The starting design is a nanobody that sits against a mostly helical face of its target, a DUF6673 family protein from Paraclostridium bifermentans.

Target sequence: MIKINGVELEFDAYDADQIEKIEKVSKKIDEIDIPEGSSWSQIIRLRCEGIFNFFDTVFGEGTAYKVFEGKANLTKCNLILADFLDQAGEEIKKTNEEMDKRFNKFSPNRAQRRAKK

Starting nanobody: QVQLQESGGGLVQPGGSLRLSCAASGFISVAYAMGWFRQAPGKEREFVAASSGTGRNTNYADSVKGRFTISTDNAKNTVYLQMNSLNSGDTAVYYCAAFSALRQYLGFNEDYDYWGQGTQVTVSS

This is the structural model for those sequences.
């Protein structure tokens, strides 16, 4: 359970469907198409909408409204997303360390997947 | 488009120290972590260290724990790798990378990662 801006979000590091959604939507945030000639206010709204879509896709429609109340403040939206990712990373790290202790010498080889060309 | 530029490599004596820097140009969202990989001649590229976009979550390869420290300067979109107590096994080309922040714990590798061109670190024996 992760608490973000007063909203409790169910996060499960071993839920394959939830993790897959997080991976896919994280890519979409970086791939936001900002039309040439967009004003600063339009850029802010587009980037915030990408963050809203992240929470709605991962946790269900309406989640972003509960967290952000429709407020397109890019600084606050980025901080809230960063806070979620920090908490999720800590949950994954704790879960991985617990699994390593239970299986002792069978630690996942995380570096092998990252070292692929 | 994000471009990553490493600096700070060079020749160092065993037991010495180096500090690598990696600067990102362009936009990198907080959904991305930055980190370091290395590749010695004739070997596969291996993970060294990574830090989340906030710097609060870090991860290290076992071979470098206690000797290397990763840090970030969010204002400059820059990640640093402080390398202490260097030995010949640390000789490699060091690559900066940016990847989804959670991937440093999940072990997934996607084709959407960003990579620098590498900087040579040589520990003379």
């Amino acid at each position: 359970m992760i608490k973000i801006n007063g909203v409790e979000l169910e996060f499960d590091a071993y839920d394959a469907d939830q993790i897959e959604k997080i991976e896919k939507v994280s890519k979409k945030i970086d791939e936001i198409d900002i039309p040439e000639g967009s004003s600063w206010s339009q850029i802010i709204r587009l980037r915030c909408e990408g963050i809203f879509n992240f929470f709605d896709t991962v946790f269900g429609e309406g989640t972003a409204y509960k967290v952000f109340e429709g407020k397109a403040n890019l600084t606050k939206c980025n901080l809230i997303l960063a806070d979620f990712l920090d908490q999720a990373g800590e949950e994954i790290k704790k879960t991985n360390e617990e699994m390593d202790k239970r299986f002792n010498k069978f630690s996942p080889n995380r570096a092998q997947r990252r070292a692929k060309k | 488009q994000v471009q990553l530029q490493e600096s700070g490599g060079g020749l160092v004596q065993p037991g010495g120290s180096l500090r690598l820097s990696c600067a990102a140009s362009g936009f990198i969202s907080v959904a991305y972590a930055m980190g370091w990989f290395r590749q010695a001649p004739g070997k596969e590229r291996e993970f060294v260290a990574a830090s989340s976009g906030t710097g609060r979550n870090t991860n290290y390869a076992d071979s470098v724990k206690g000797r290397f420290t990763i840090s970030t300067d969010n204002a400059k979109n820059t990640v640093y790798l402080q390398m202490n107590s260097l030995n010949s096994g640390d000789t490699a080309v060091y690559y900066c990378a940016a990847f989804s922040a959670l991937r440093q714990y999940l072990g997934f590798n996607e084709d959407y990662d960003y990579w620098g061109q590498g900087t040579q670190v040589t520990v003379s024996s």

Numbering is sequential along each chain, not by an antibody scheme. In CDR3, L102, Y105 and L106 cover a largely hydrophobic patch that includes target I19, I22, L85 and I92. CDR2 gathers around target D86, while CDR1 meets target D30, R47, L81 and A82. Every structure and outcome here reflects a computed view of the interface rather than an experiment. Each step edits the parent sequence, meaning the best design so far.

## Step 1: F27->Y

F27 in CDR1 rests against target R47. Changing it to tyrosine is predicted to be neutral, and the parent sequence stays. Y27 keeps the same contact, suggesting that the hydroxyl adds little.

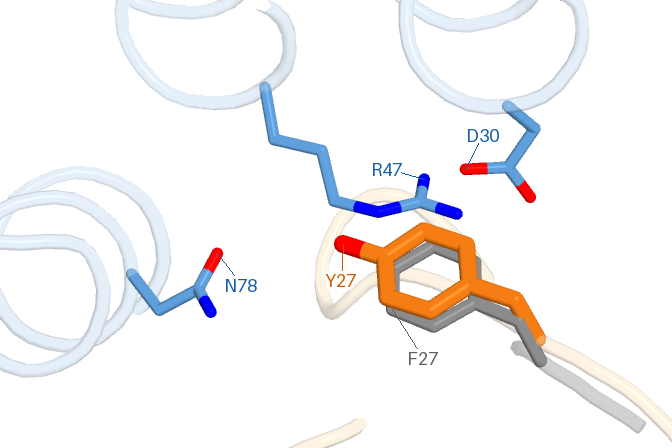
F27->Y beside target D30, R47 and N78, with the old side chain gray, the new one orange and target residues blue. These views use one predicted model apiece and draw its polar contacts as dashes; only those that persist from model to model count as bonds in the text.

## Step 2: S52->H and Y105->L

S52 in CDR2 hydrogen-bonds to target D86. Y105 in CDR3 lies against target G89, I92 and K93 and makes a backbone hydrogen bond with target N96. The pair ranks lower and is dropped. The variant cannot be placed reliably; crowding by histidine or loss of the aromatic surface could be responsible.

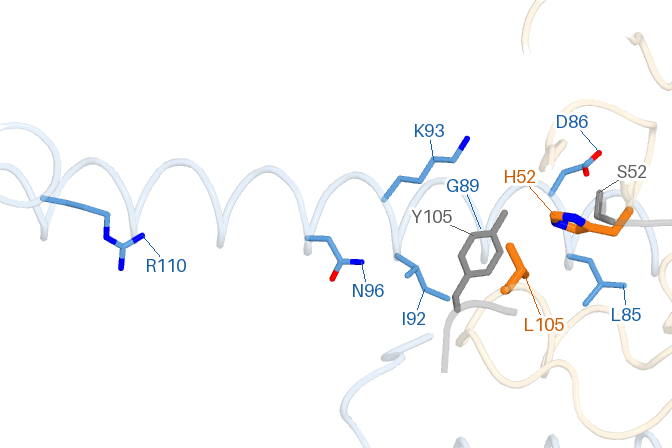
Y105->L and S52->H with target L85, D86, G89, I92, K93 and N96.

## Step 3: Y32->R

Y32 in CDR1 touches target D30. The arginine variant is level by the score and is not kept. R32 adds a salt bridge to that aspartate, but the pose shifts and framework F37 leaves target A115, so gains and losses may cancel.

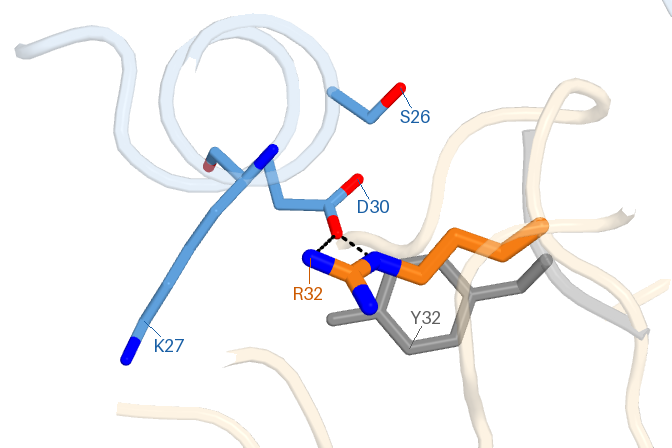
Y32->R near target S26, K27 and D30.

## Step 4: T54->I and N59->D

In CDR2, T54 contacts target A82 and hydrogen-bonds to target D86, while N59 only grazes target R114. The edits are predicted to be deleterious and are discarded. No dependable pose emerges. Losing the threonine hydroxyl is a plausible cause, though the added charge may also matter.

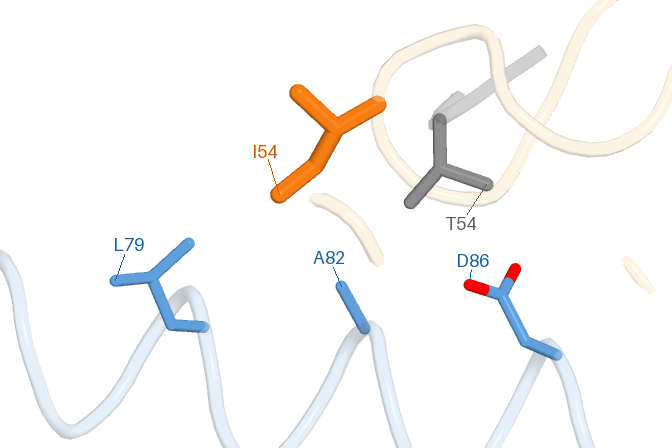
T54->I near target L79, A82 and D86.

## Step 5: F27->Y, Y32->R and Y112->D

F27 and Y32 in CDR1 touch target R47 and D30, respectively, and Y112 in CDR3 leans on target K27. The combination outperforms the parent sequence in silico and replaces it. All three contacts persist, and R32 forms a salt bridge with target D30. The CDR1 edits are each neutral alone, so an acid beside the target lysine may help, but D112 is not tested separately.

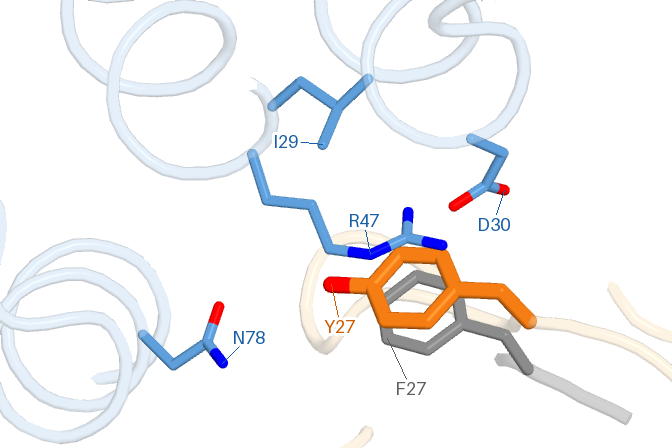
F27->Y with target I29, D30, R47 and N78.

## Step 6: R103->E and L106->T

In CDR3, R103 forms a salt bridge with target E23, and L106 sits against target I19 and I92. The variant is far superior by the score, and both edits are carried forward.

In a shifted pose, E103 pairs with target K27, despite lying near the like charge of target E23. T106 retains both isoleucine contacts and adds a hydrogen bond to target E23, while binder R32 gains one to the backbone of target K27. The new polar network probably suits this mixed-charge surface, though neither edit can be credited alone.

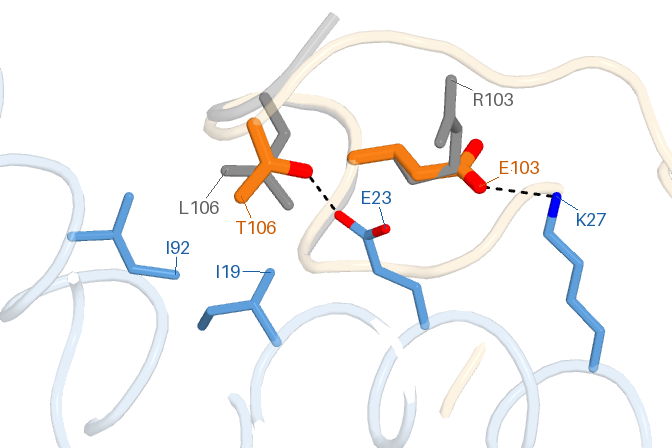
L106->T and R103->E with target I19, E23, K27 and I92.

## Step 7: R32->Y

R32 in CDR1 now holds target D30 by a salt bridge and the backbone of target K27 by a hydrogen bond. The reversion ranks far lower, so arginine stays. Y32 merely touches target D30, and losing both polar links likely explains the drop. A swap that is neutral in the starting design thus matters greatly in this background.

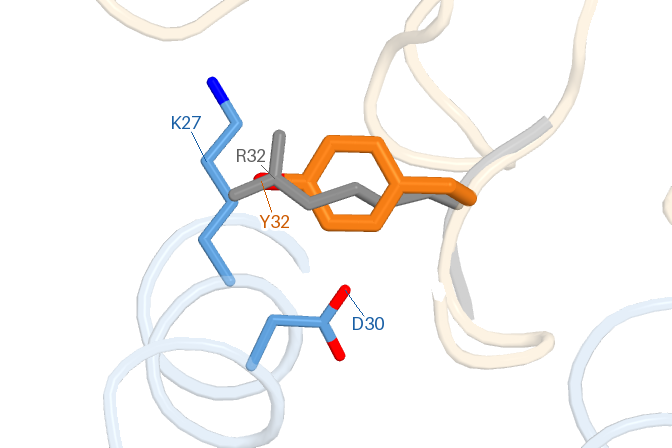
R32->Y beside target K27 and D30.

## Step 8: L102->Q, T106->V and G107->Y

In CDR3, L102 nestles among target I22, L85, A88 and I92. T106 contacts target I19, I92 and E23, and G107 brushes target Q112. The variant underperforms badly in silico and is set aside, with no reliable pose. A polar group in the hydrophobic patch, a lost hydroxyl or added bulk at the glycine could each contribute.

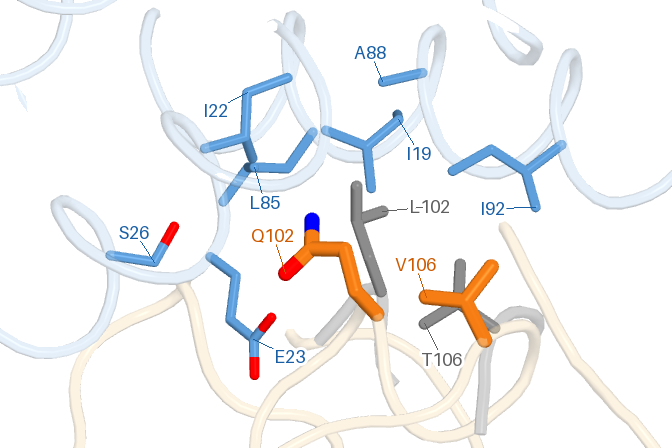
L102->Q and T106->V with target I19, I22, E23, L85, A88 and I92.

## Step 9: S29->Y

S29 in CDR1 fits against target I29 and D30, with a backbone hydrogen bond to the latter. The edit is predicted to be strongly deleterious and is rejected. Y29 touches both residues but loses the bond, and binder S100 and E103 lose contact with target E23. The larger ring may unsettle the fit beyond its own loop.

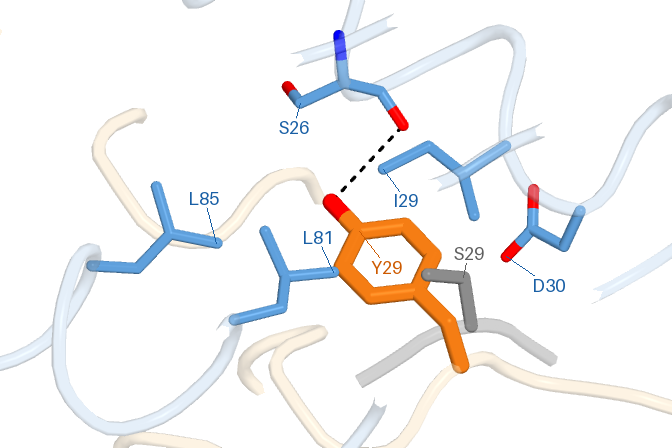
S29->Y among target S26, I29, D30, L81 and L85.

## Step 10: I28->S, L102->D and D112->G

I28 in CDR1 skims target D30. In CDR3, L102 occupies the hydrophobic patch, while D112 touches target K27 and forms a salt bridge with target K28, close to target E31. The result is far inferior by the score and is not kept. Its placement is uncertain. Burying an acid at position 102 is probably costly, although the other edits may share the blame.

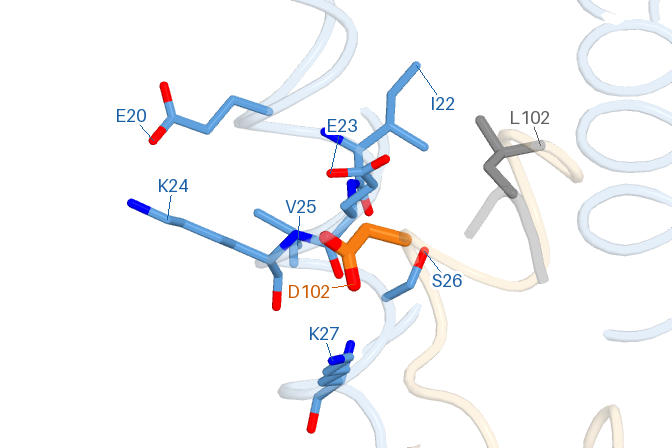
L102->D, laid onto the earlier design's pose, with target E20 and I22 through K27.

## Step 11: R32->Y and D112->N

R32 in CDR1 and D112 in CDR3 both touch target K27, and form salt bridges with target D30 and K28, respectively. The variant ranks far lower, leaving the parent sequence unchanged. The pose shifts and both bridges disappear, although Y32 still meets target D30 and N112 target K27. Since R32->Y alone causes a large drop, the effect of N112 is unclear.

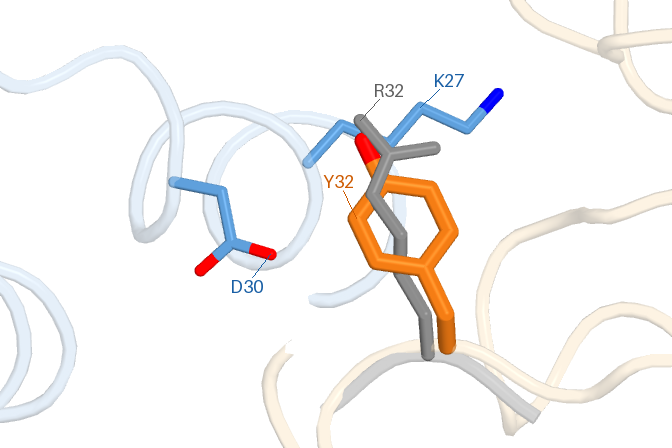
R32->Y with target K27 and D30.

## Step 12: G53->S

G53 in CDR2 has no consistent contact with the target. Serine is predicted to be beneficial and joins the parent sequence. S53 only grazes target A82, but its neighbors S52 and T54 regain hydrogen bonds to target D86, and R56 gains a salt bridge with target D83. The benefit may be indirect, with serine steadying a loop that glycine leaves flexible.

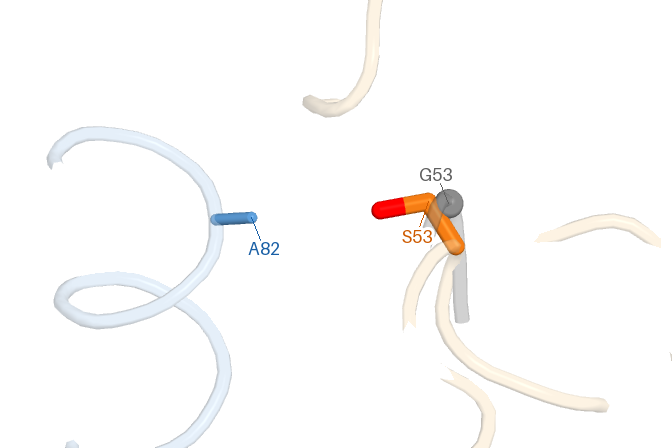
G53->S beside target A82.

## Step 13: Y27->T and S29->Y

In CDR1, Y27 lies against target D30 and R47, and S29 against target I29 and D30. The pair underperforms by a wide margin in silico and is dropped. T27 makes no stable contact. Y29 reaches target I51 and hydrogen-bonds to target N78, but its backbone bond to target D30 is gone, the pose shifts and binder R32 leaves target K27. As in step 9, tyrosine here seems to disturb existing contacts.

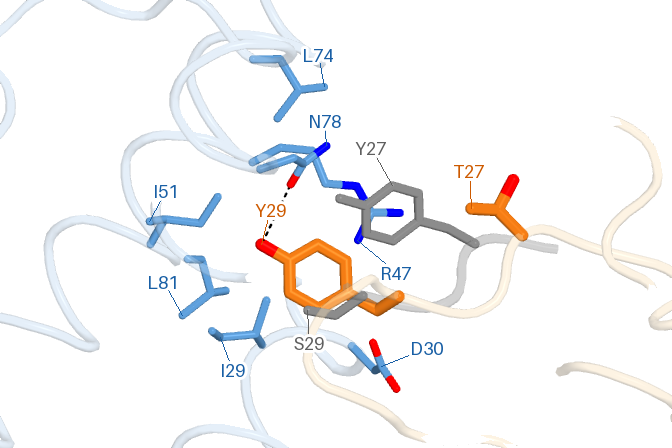
S29->Y and Y27->T with target I29, D30, R47, I51 and N78.

## Step 14: R56->Y, S100->K and Y114->K

R56 in CDR2 forms salt bridges with target D83 and E90. In CDR3, S100 touches target E23 and K27, and Y114 hydrogen-bonds to target D30. The variant is far inferior by the score and is discarded. In a shifted pose, Y56 touches target D86 and E90 without salt bridges, K100 adds target S26, and K114 has no lasting contact. The lost polar links are a likely cause, perhaps compounded by a positive charge beside target K27.

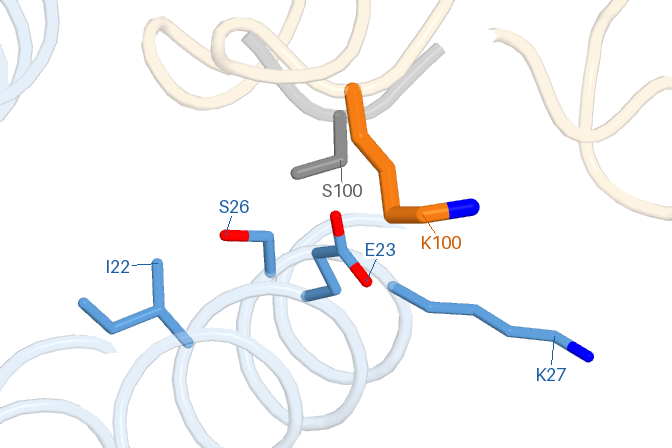
S100->K with target I22, E23, S26 and K27.

## Step 15: Y27->F, Q104->M and T106->L

Y27 in CDR1 touches target D30 and R47. In CDR3, Q104 has no regular partner, while T106 contacts target I19 and I92 and hydrogen-bonds to target E23. The variant ranks lower and is not adopted. F27 and L106 preserve the packing, and M104 brushes target A111. The missing bond to target E23 may explain the decline, though the edits are not separated.

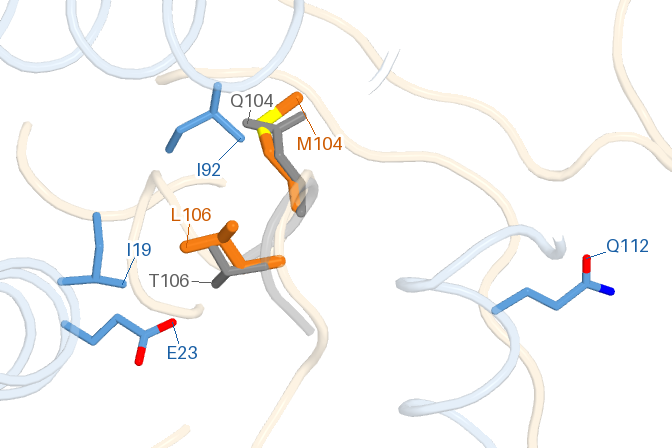
T106->L and Q104->M with target I19, E23, I92 and Q112.

## The resulting design

The best design comes from step 12 and ranks far higher than the start, with a confidently predicted interface. It carries F27->Y, Y32->R, G53->S, R103->E, L106->T and Y112->D.

Final nanobody: QVQLQESGGGLVQPGGSLRLSCAASGYISVARAMGWFRQAPGKEREFVAASSSTGRNTNYADSVKGRFTISTDNAKNTVYLQMNSLNSGDTAVYYCAAFSALEQYTGFNEDDDYWGQGTQVTVSS

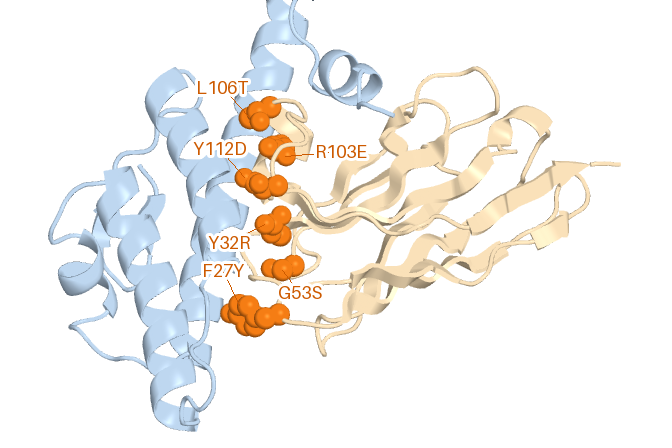
The whole final complex, with the target pale blue, the binder pale orange and side chains that differ from the start as orange spheres.

The predictions favor a hydrophobic center surrounded by matched polar groups. Binder L102 and Y105 cover the patch around target I92, with T106 supplying a hydroxyl at its edge. Acidic E103, D112 and D113 in CDR3 surround target K27. In CDR2, S52, T54 and N57 hydrogen-bond to target D86, and positive R56 pairs with the nearby acids. These preferences rest on modelled contacts and combined edits. Single edits give firmer support for arginine at binder position 32, facing target D30, for serine over glycine at 53, and for serine over tyrosine at 29. Either phenylalanine or tyrosine suits binder position 27.

The predictions disfavor a bulky ring at binder position 29 and the loss of R32 once its surrounding network is in place. More tentatively, they argue against polar or charged replacements for binder L102, and against removing the CDR2 hydroxyls and positive charge that face the target's acids.